Student: The target is a PIN domain-containing protein from Lentisphaerota, possibly just one domain of it: MFYADTSIVVAYYCAEEKSSEVEKLIVGSEDIAISMLAEVEFYSALSRKVRERTVTAKDARRISSQFELHLNGDYFTILQLESSHYAIARNWISNFDNSLRPLDALHLAIAFSNNIPIATSDKTLAKSADMLGVGSIPI

The starting nanobody, numbered sequentially along its chain, is: QVQLVESGGGLVQVGGSLRLSCVVSGSAFRIATVGWYRQAPGKRREMVADIRSDGSTEYAGSVKGRFTISRDNAKKTSYLQMNNVKPEDTGVYYCRLELLRDYWGQGTQVTVSS

This is the structural model for those sequences.
């Protein structure tokens, strides 16, 4: 089992530079975890792509329908965001020795609490995971 | 990386039966449509049967009533039961996994002999 951050989810459903490598990771895997953070961030990323005209609104709706179908089909294990995750994320940021953004820290806290590696195409997040002793699968 | 492995092909006499299997790696099997396709020498690859994640099925007219597709989500396996086979059923049978794109197995040969 691994935890997929939003960069992985976006690359899987949207055509991006890393999509081929992400597809190989996702489709061959037995157990893939995400959280509701990835759901919100995925739609935010689609909204941005529509504003930037790299994806049409029609394509964004098709892509989101595929994601919803897979969510409803239990393709992903949905890990819950809990108050303990906020505490972990705050403690890491409050060390004032890293560049963690709030949502990235929450992704890491979920992976850490569940004792599973984080998959990400964000090199900064992968480096932060390594520094904090969270296993990573960089893409 | 997803892997699809077909097995169970071989030689079968006209009117006989054969059961094909397709084992799929990964959890994508549960949410995907699984299909069986075949290609005879000099012919295009054609749909034989498919089974959706909800268990609903579709058959090519040429095999309806003779072939049965099934799936076992626990084993990540699709089966194609071929009954009352005919010479025109000869060909390479391919497993297809339909997700965001299609994934194909290597195929298994079925030869119907008189």

All the structures and binding effects we discuss come from computation, not from measurement.

What does Y103K do in the nanobody's CDR3?

Tutor: It gives a far poorer predicted binder. Y103 hydrogen-bonds to the target's E23 and rests against E23 and V27, both in a helix, while the variant has no reliable bound structure. Lysine could in principle pair with glutamate, so the result suggests that a broad ring matters more here than a complementary charge. We keep the parent sequence.

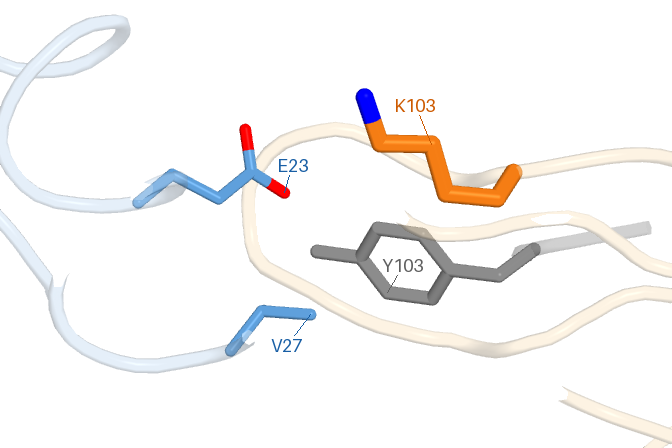
Y103K is shown beside target E23 and V27, with the old side chain gray, the new one orange and target residues blue. The close-ups each come from a single predicted structure, whose polar contacts are dashed; only those that persist from model to model count as bonds in the text.

Student: What about G26K/S27N/R30K in CDR1, together with R101S in CDR3?

Tutor: This variant is more likely to bind, by the model, and becomes the parent sequence. K26 forms a salt bridge with target E30, where glycine offered only a backbone hydrogen bond. N27 bonds to E30's backbone, replacing serine's backbone bond to target S29. K30 keeps arginine's hydrogen bond to the backbone of target D74, adds a salt bridge to that residue and lies against Y75. S101 trades arginine's salt bridge with target E23 for hydrogen bonds from its side chain and backbone.

Nearby contacts shift too: the binder's L100 now reaches target S19 and E23, while its A28 leaves Y75. The lysines plausibly suit these acidic target loops, but no single change can take the credit.

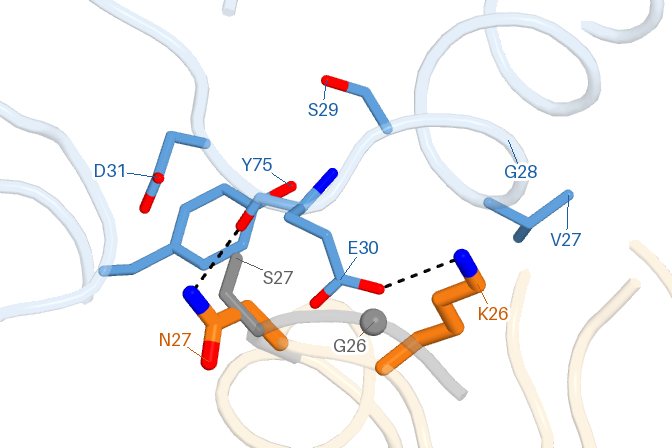
S27N and G26K are shown near target S29, E30 and Y75.

Student: How does L99G in CDR3 fare?

Tutor: It is predicted to destabilize the complex severely, leaving no dependable binding arrangement. In the parent sequence, which stays, L99 only leans on target E23. That hardly explains so large a loss. Leucine may help shape CDR3, whereas glycine removes the side chain and loosens the backbone.

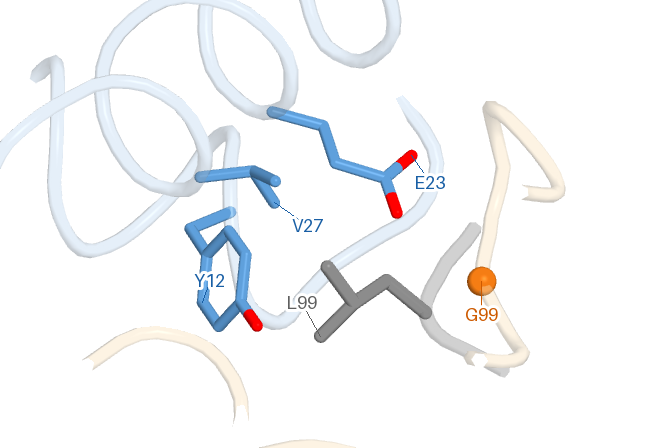
L99G is shown with target Y12, E23 and V27.

Student: And N27D/S53T/L100F/S101D, which spans all three CDRs?

Tutor: By the model, it is much less likely to bind, and we drop it. In the parent sequence, N27 bonds to the backbone of target E30 and S53 to target H70. L100 sits against target Y12, S19 and E23, and both L100 and S101 hydrogen-bond to E23. The variant settles into no convincing position. Its new aspartates would lie near target glutamates, so repulsion is plausible, but the four changes cannot be separated.

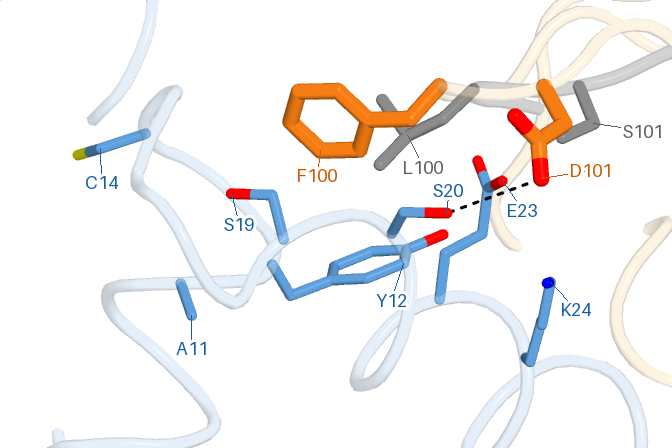
L100F and S101D are shown near target Y12, S19 and E23.

Student: What happens with I31S in CDR1?

Tutor: The result is a far poorer predicted binder, so isoleucine stays. I31 nestles against target Y12, H70 and Y75, a cluster of rings well suited to a branched, nonpolar side chain. Serine is small and polar and probably leaves that space unfilled. The model cannot place the variant with any certainty.

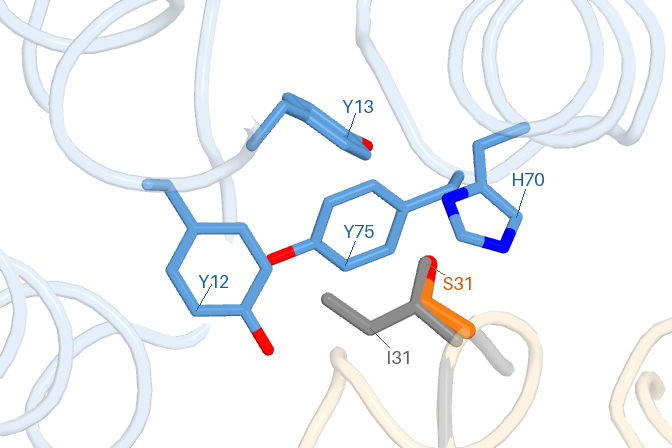
I31S, laid onto the parent sequence's pose, is shown with target Y12, H70 and Y75.

Student: What comes of N27D/K30V/L99S/Y103V?

Tutor: Together they are predicted to destabilize the complex greatly, with no trustworthy bound structure, and none is kept. Valine can reproduce neither K30's salt bridge with target D74 nor Y103's hydrogen bond to target E23, and it offers less surface to V27. Serine shrinks the side chain touching E23 from position 99, and aspartate puts a negative charge where N27 meets target E30. Any of these could contribute.

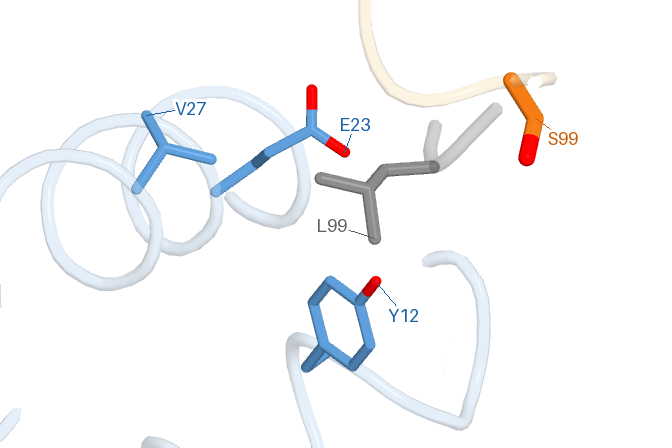
L99S, from the variant laid onto the parent sequence's pose, is shown with target Y12, E23 and V27.

Student: Suppose CDR1 returns to its starting residues and CDR2 changes too, with K26G/N27S/K30R/R52F?

Tutor: That variant is much less likely to bind, by the model, and the parent sequence stands. The changes remove K26's salt bridge with target E30, and alter N27 at E30's backbone and K30 at D74 and Y75. R52 has no consistent contact with the target. No clear bound arrangement emerges, yet the starting nanobody has one with these same CDR1 residues, so the reversions may not be the whole explanation.

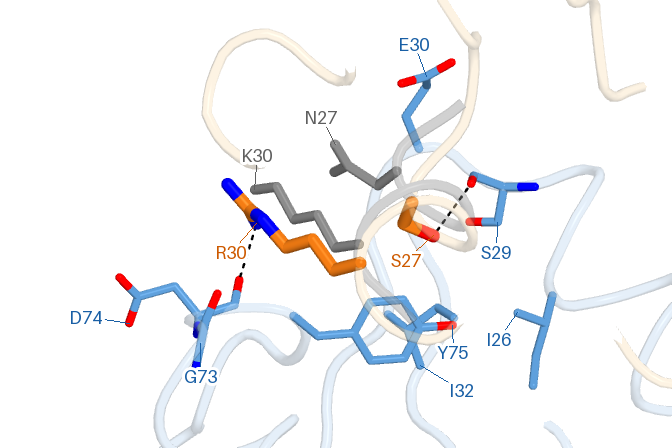
N27S and K30R are shown near target E30, D74 and Y75.

Student: What does K30W do by itself?

Tutor: It makes a much poorer predicted binder, with no reliable placement, so lysine remains. K30 bonds to the backbone of target D74, pairs with its charge and lies along Y75. Tryptophan might seem a good partner for tyrosine, but it is bulky and uncharged. This loop appears to prefer a flexible, positive side chain.

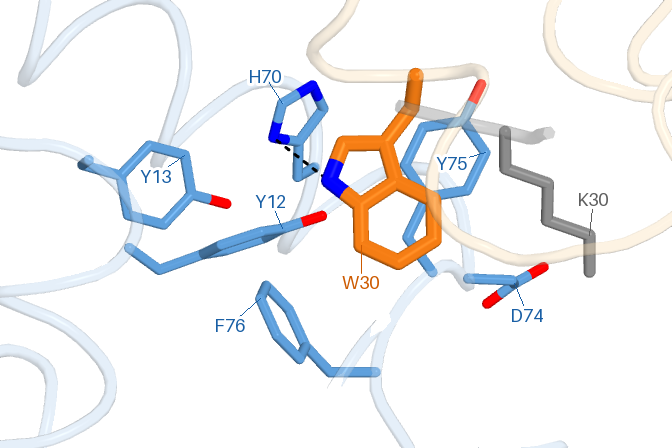
K30W is shown with target H70, D74 and Y75.

Student: And L99S alone?

Tutor: Predicted destabilization is severe, and leucine stays. The modest contact between L99 and target E23 gives way to no definite complex. Serine is less flexible than glycine yet also fares badly, which points to a need for leucine's nonpolar bulk.

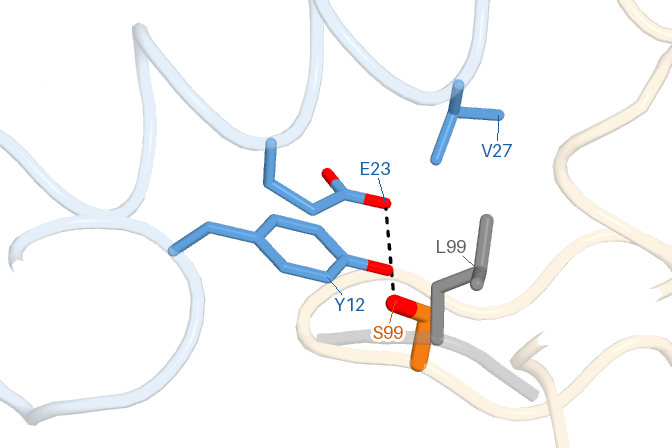
L99S is shown beside target Y12, E23 and V27.

Student: How about L100W, next door in CDR3?

Tutor: It is about as likely to bind as the parent sequence, by the model, and is not adopted. Tryptophan keeps leucine's contacts with target Y12, S19 and E23, including the backbone hydrogen bond to E23. It also touches A15 and bonds to Y12's backbone. There seems to be room for a larger side chain, but the extra contacts bring no clear predicted gain.

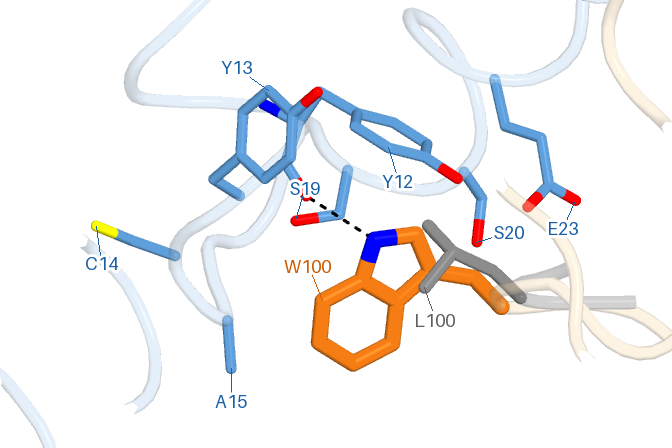
L100W is shown with target Y12, A15, S19 and E23.

Student: What is the effect of S101Y?

Tutor: This is a poorer predicted binder, so we keep serine. S101 hydrogen-bonds to target E23 through both backbone and side chain. Tyrosine retains the backbone bond and rests against target S20 and E23, but loses the side-chain bond. Its hydroxyl probably sits too far out, and the added surface apparently does not compensate.

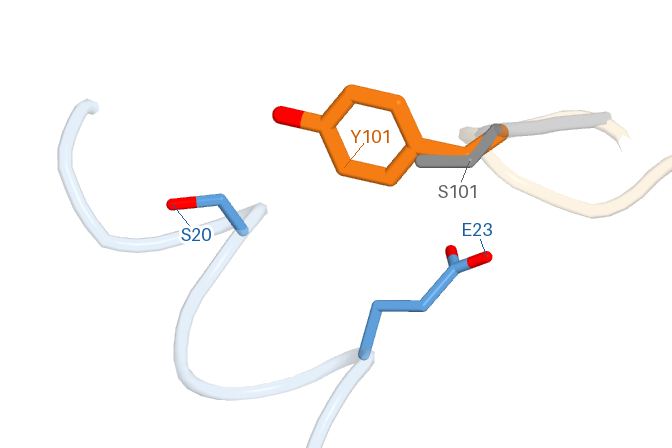
S101Y is shown beside target S20 and E23.

Student: And Y103W?

Tutor: It is predicted to stabilize the complex, and joins the parent sequence. Here tyrosine hydrogen-bonds to target E23 and touches V27. Tryptophan gives up that bond but lies against both residues. Taken with the lysine result, this suggests that covering this face of the helix with a ring matters more than a polar link to E23.

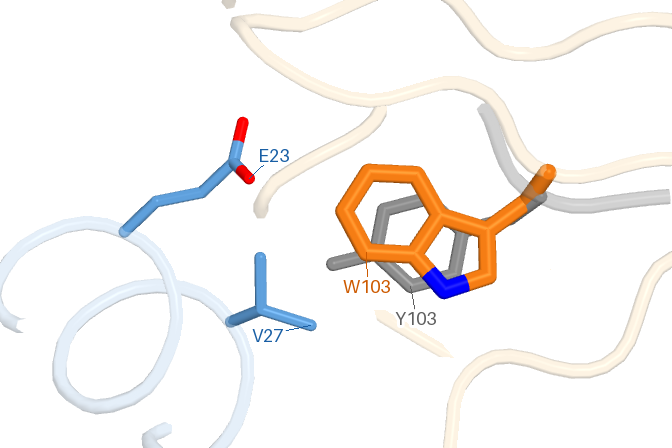
Y103W is shown against target E23 and V27.

Student: With W103 in place, what does K26G/N27S/K30R/L99P do?

Tutor: The model finds it far less likely to bind, and it is discarded. In the parent sequence, K26 and N27 hold target E30, K30 rests on Y75, and L99 only grazes Y12, E23 and V27. The variant has no credible bound structure. It removes the K26 salt bridge, and proline may distort CDR3, but their shares in the outcome are unknown.

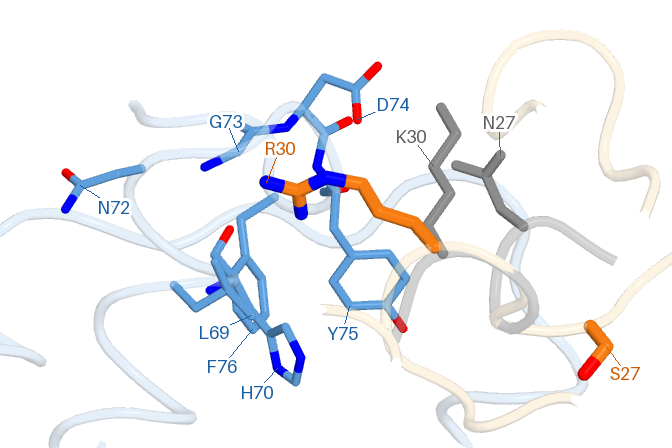
K30R and N27S, laid onto the parent sequence's pose, are shown near target H70, D74 and Y75.

Student: What about L99S alone in this background?

Tutor: Again it is a far poorer predicted binder that the model cannot position reliably, and leucine stays. L99's faint contacts with target Y12, E23 and V27 do not account for that. A role in supporting the binder's own loop seems likelier, though that remains an inference.

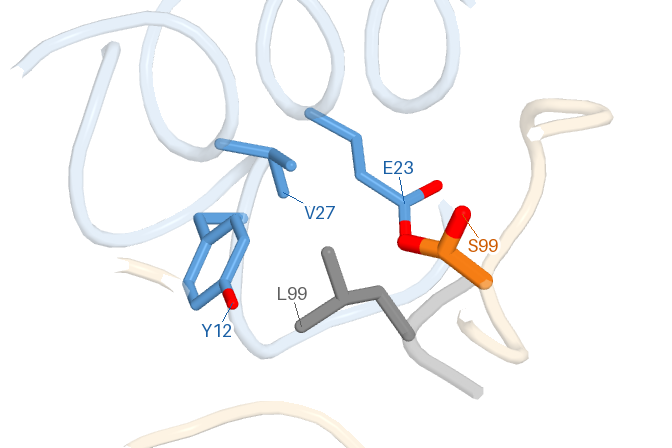
L99S in the W103 background is shown with target Y12, E23 and V27.

Student: How does S53D in CDR2 turn out?

Tutor: We get a better predicted binder, which becomes the parent sequence. Serine hydrogen-bonds only to target H70. Aspartate bonds to both Q66 and H70 and touches L69, all in one helix. Its two carboxylate oxygens can accept hydrogen bonds from glutamine and histidine, which probably explains why an acid suits this spot.

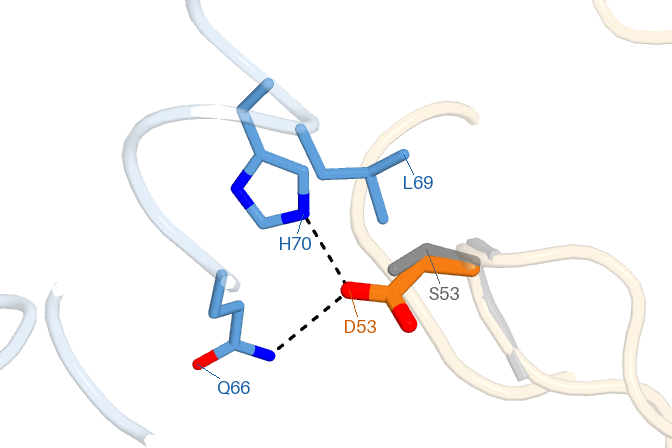
S53D is shown with target Q66, L69 and H70.

Student: And A28G/K30R/D53Y/D54A, across CDR1 and CDR2?

Tutor: The combination is predicted to destabilize the complex sharply, leaving no well-defined binding arrangement, and is not kept. Glycine removes the methyl group that A28 sets against target V27, and arginine alters K30's fit at D74 and Y75. Tyrosine replaces the carboxylate linking D53 to target Q66 and H70, while D54 only brushes L69. Losing D53 is a plausible cause, but this variant does not isolate it.

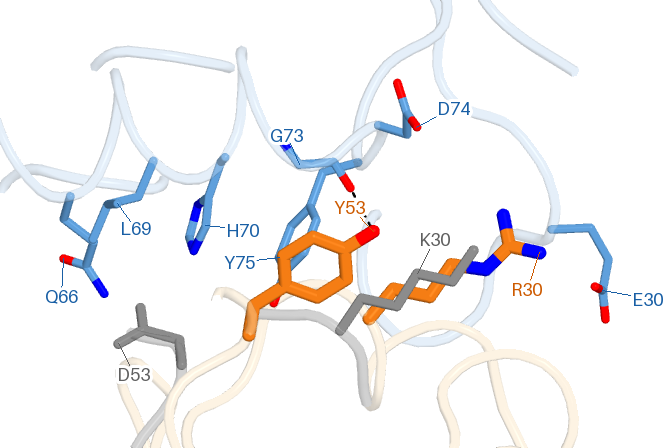
D53Y and K30R are shown near target Q66, H70, D74 and Y75.

Student: Which design comes out best overall?

Tutor: The one carrying G26K/S27N/R30K/S53D/R101S/Y103W. It is a far better predicted binder than the starting nanobody, and its interface is modelled with confidence.

Its sequence is: QVQLVESGGGLVQVGGSLRLSCVVSKNAFKIATVGWYRQAPGKRREMVADIRDDGSTEYAGSVKGRFTISRDNAKKTSYLQMNNVKPEDTGVYYCRLELLSDWWGQGTQVTVSS

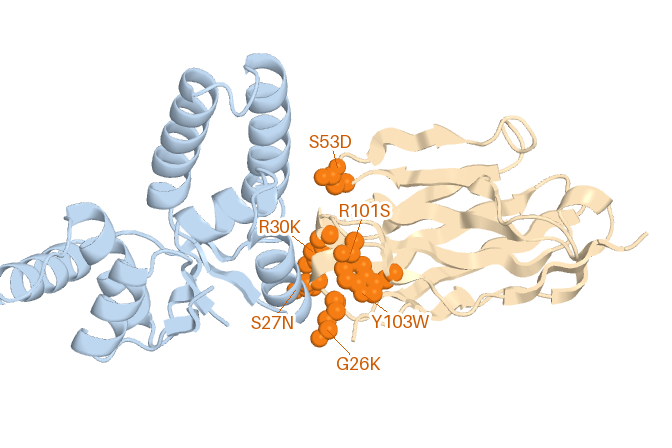
The whole final complex is shown with the target pale blue, the binder pale orange and the side chains that differ from the start as orange spheres.

Student: So what does this target want from a binder?

Tutor: The predictions favor positive side chains facing its acidic loops: the binder's K26 and framework K76 at target E30, and K30 at D74. N27 adds hydrogen bonds to E30, although the changes at 26, 27 and 30 are only shown to help as a group with R101S.

They also favor nonpolar cover. The binder's I31 fits against target Y12, H70 and Y75, while W103, V2 and A28 gather around target V27. Leucine or tryptophan at binder position 100 serves about equally against target Y12, S19 and E23. For hydrogen bonds, the model prefers a small serine at 101 facing target E23, and aspartate at 53 facing target Q66 and H70.

By these predictions, avoid shrinking I31 or L99, even though L99 makes little contact, and avoid tryptophan at 30, tyrosine at 101 and lysine at 103. Acids at binder positions 27 and 101 also look risky, though they appear only alongside other changes.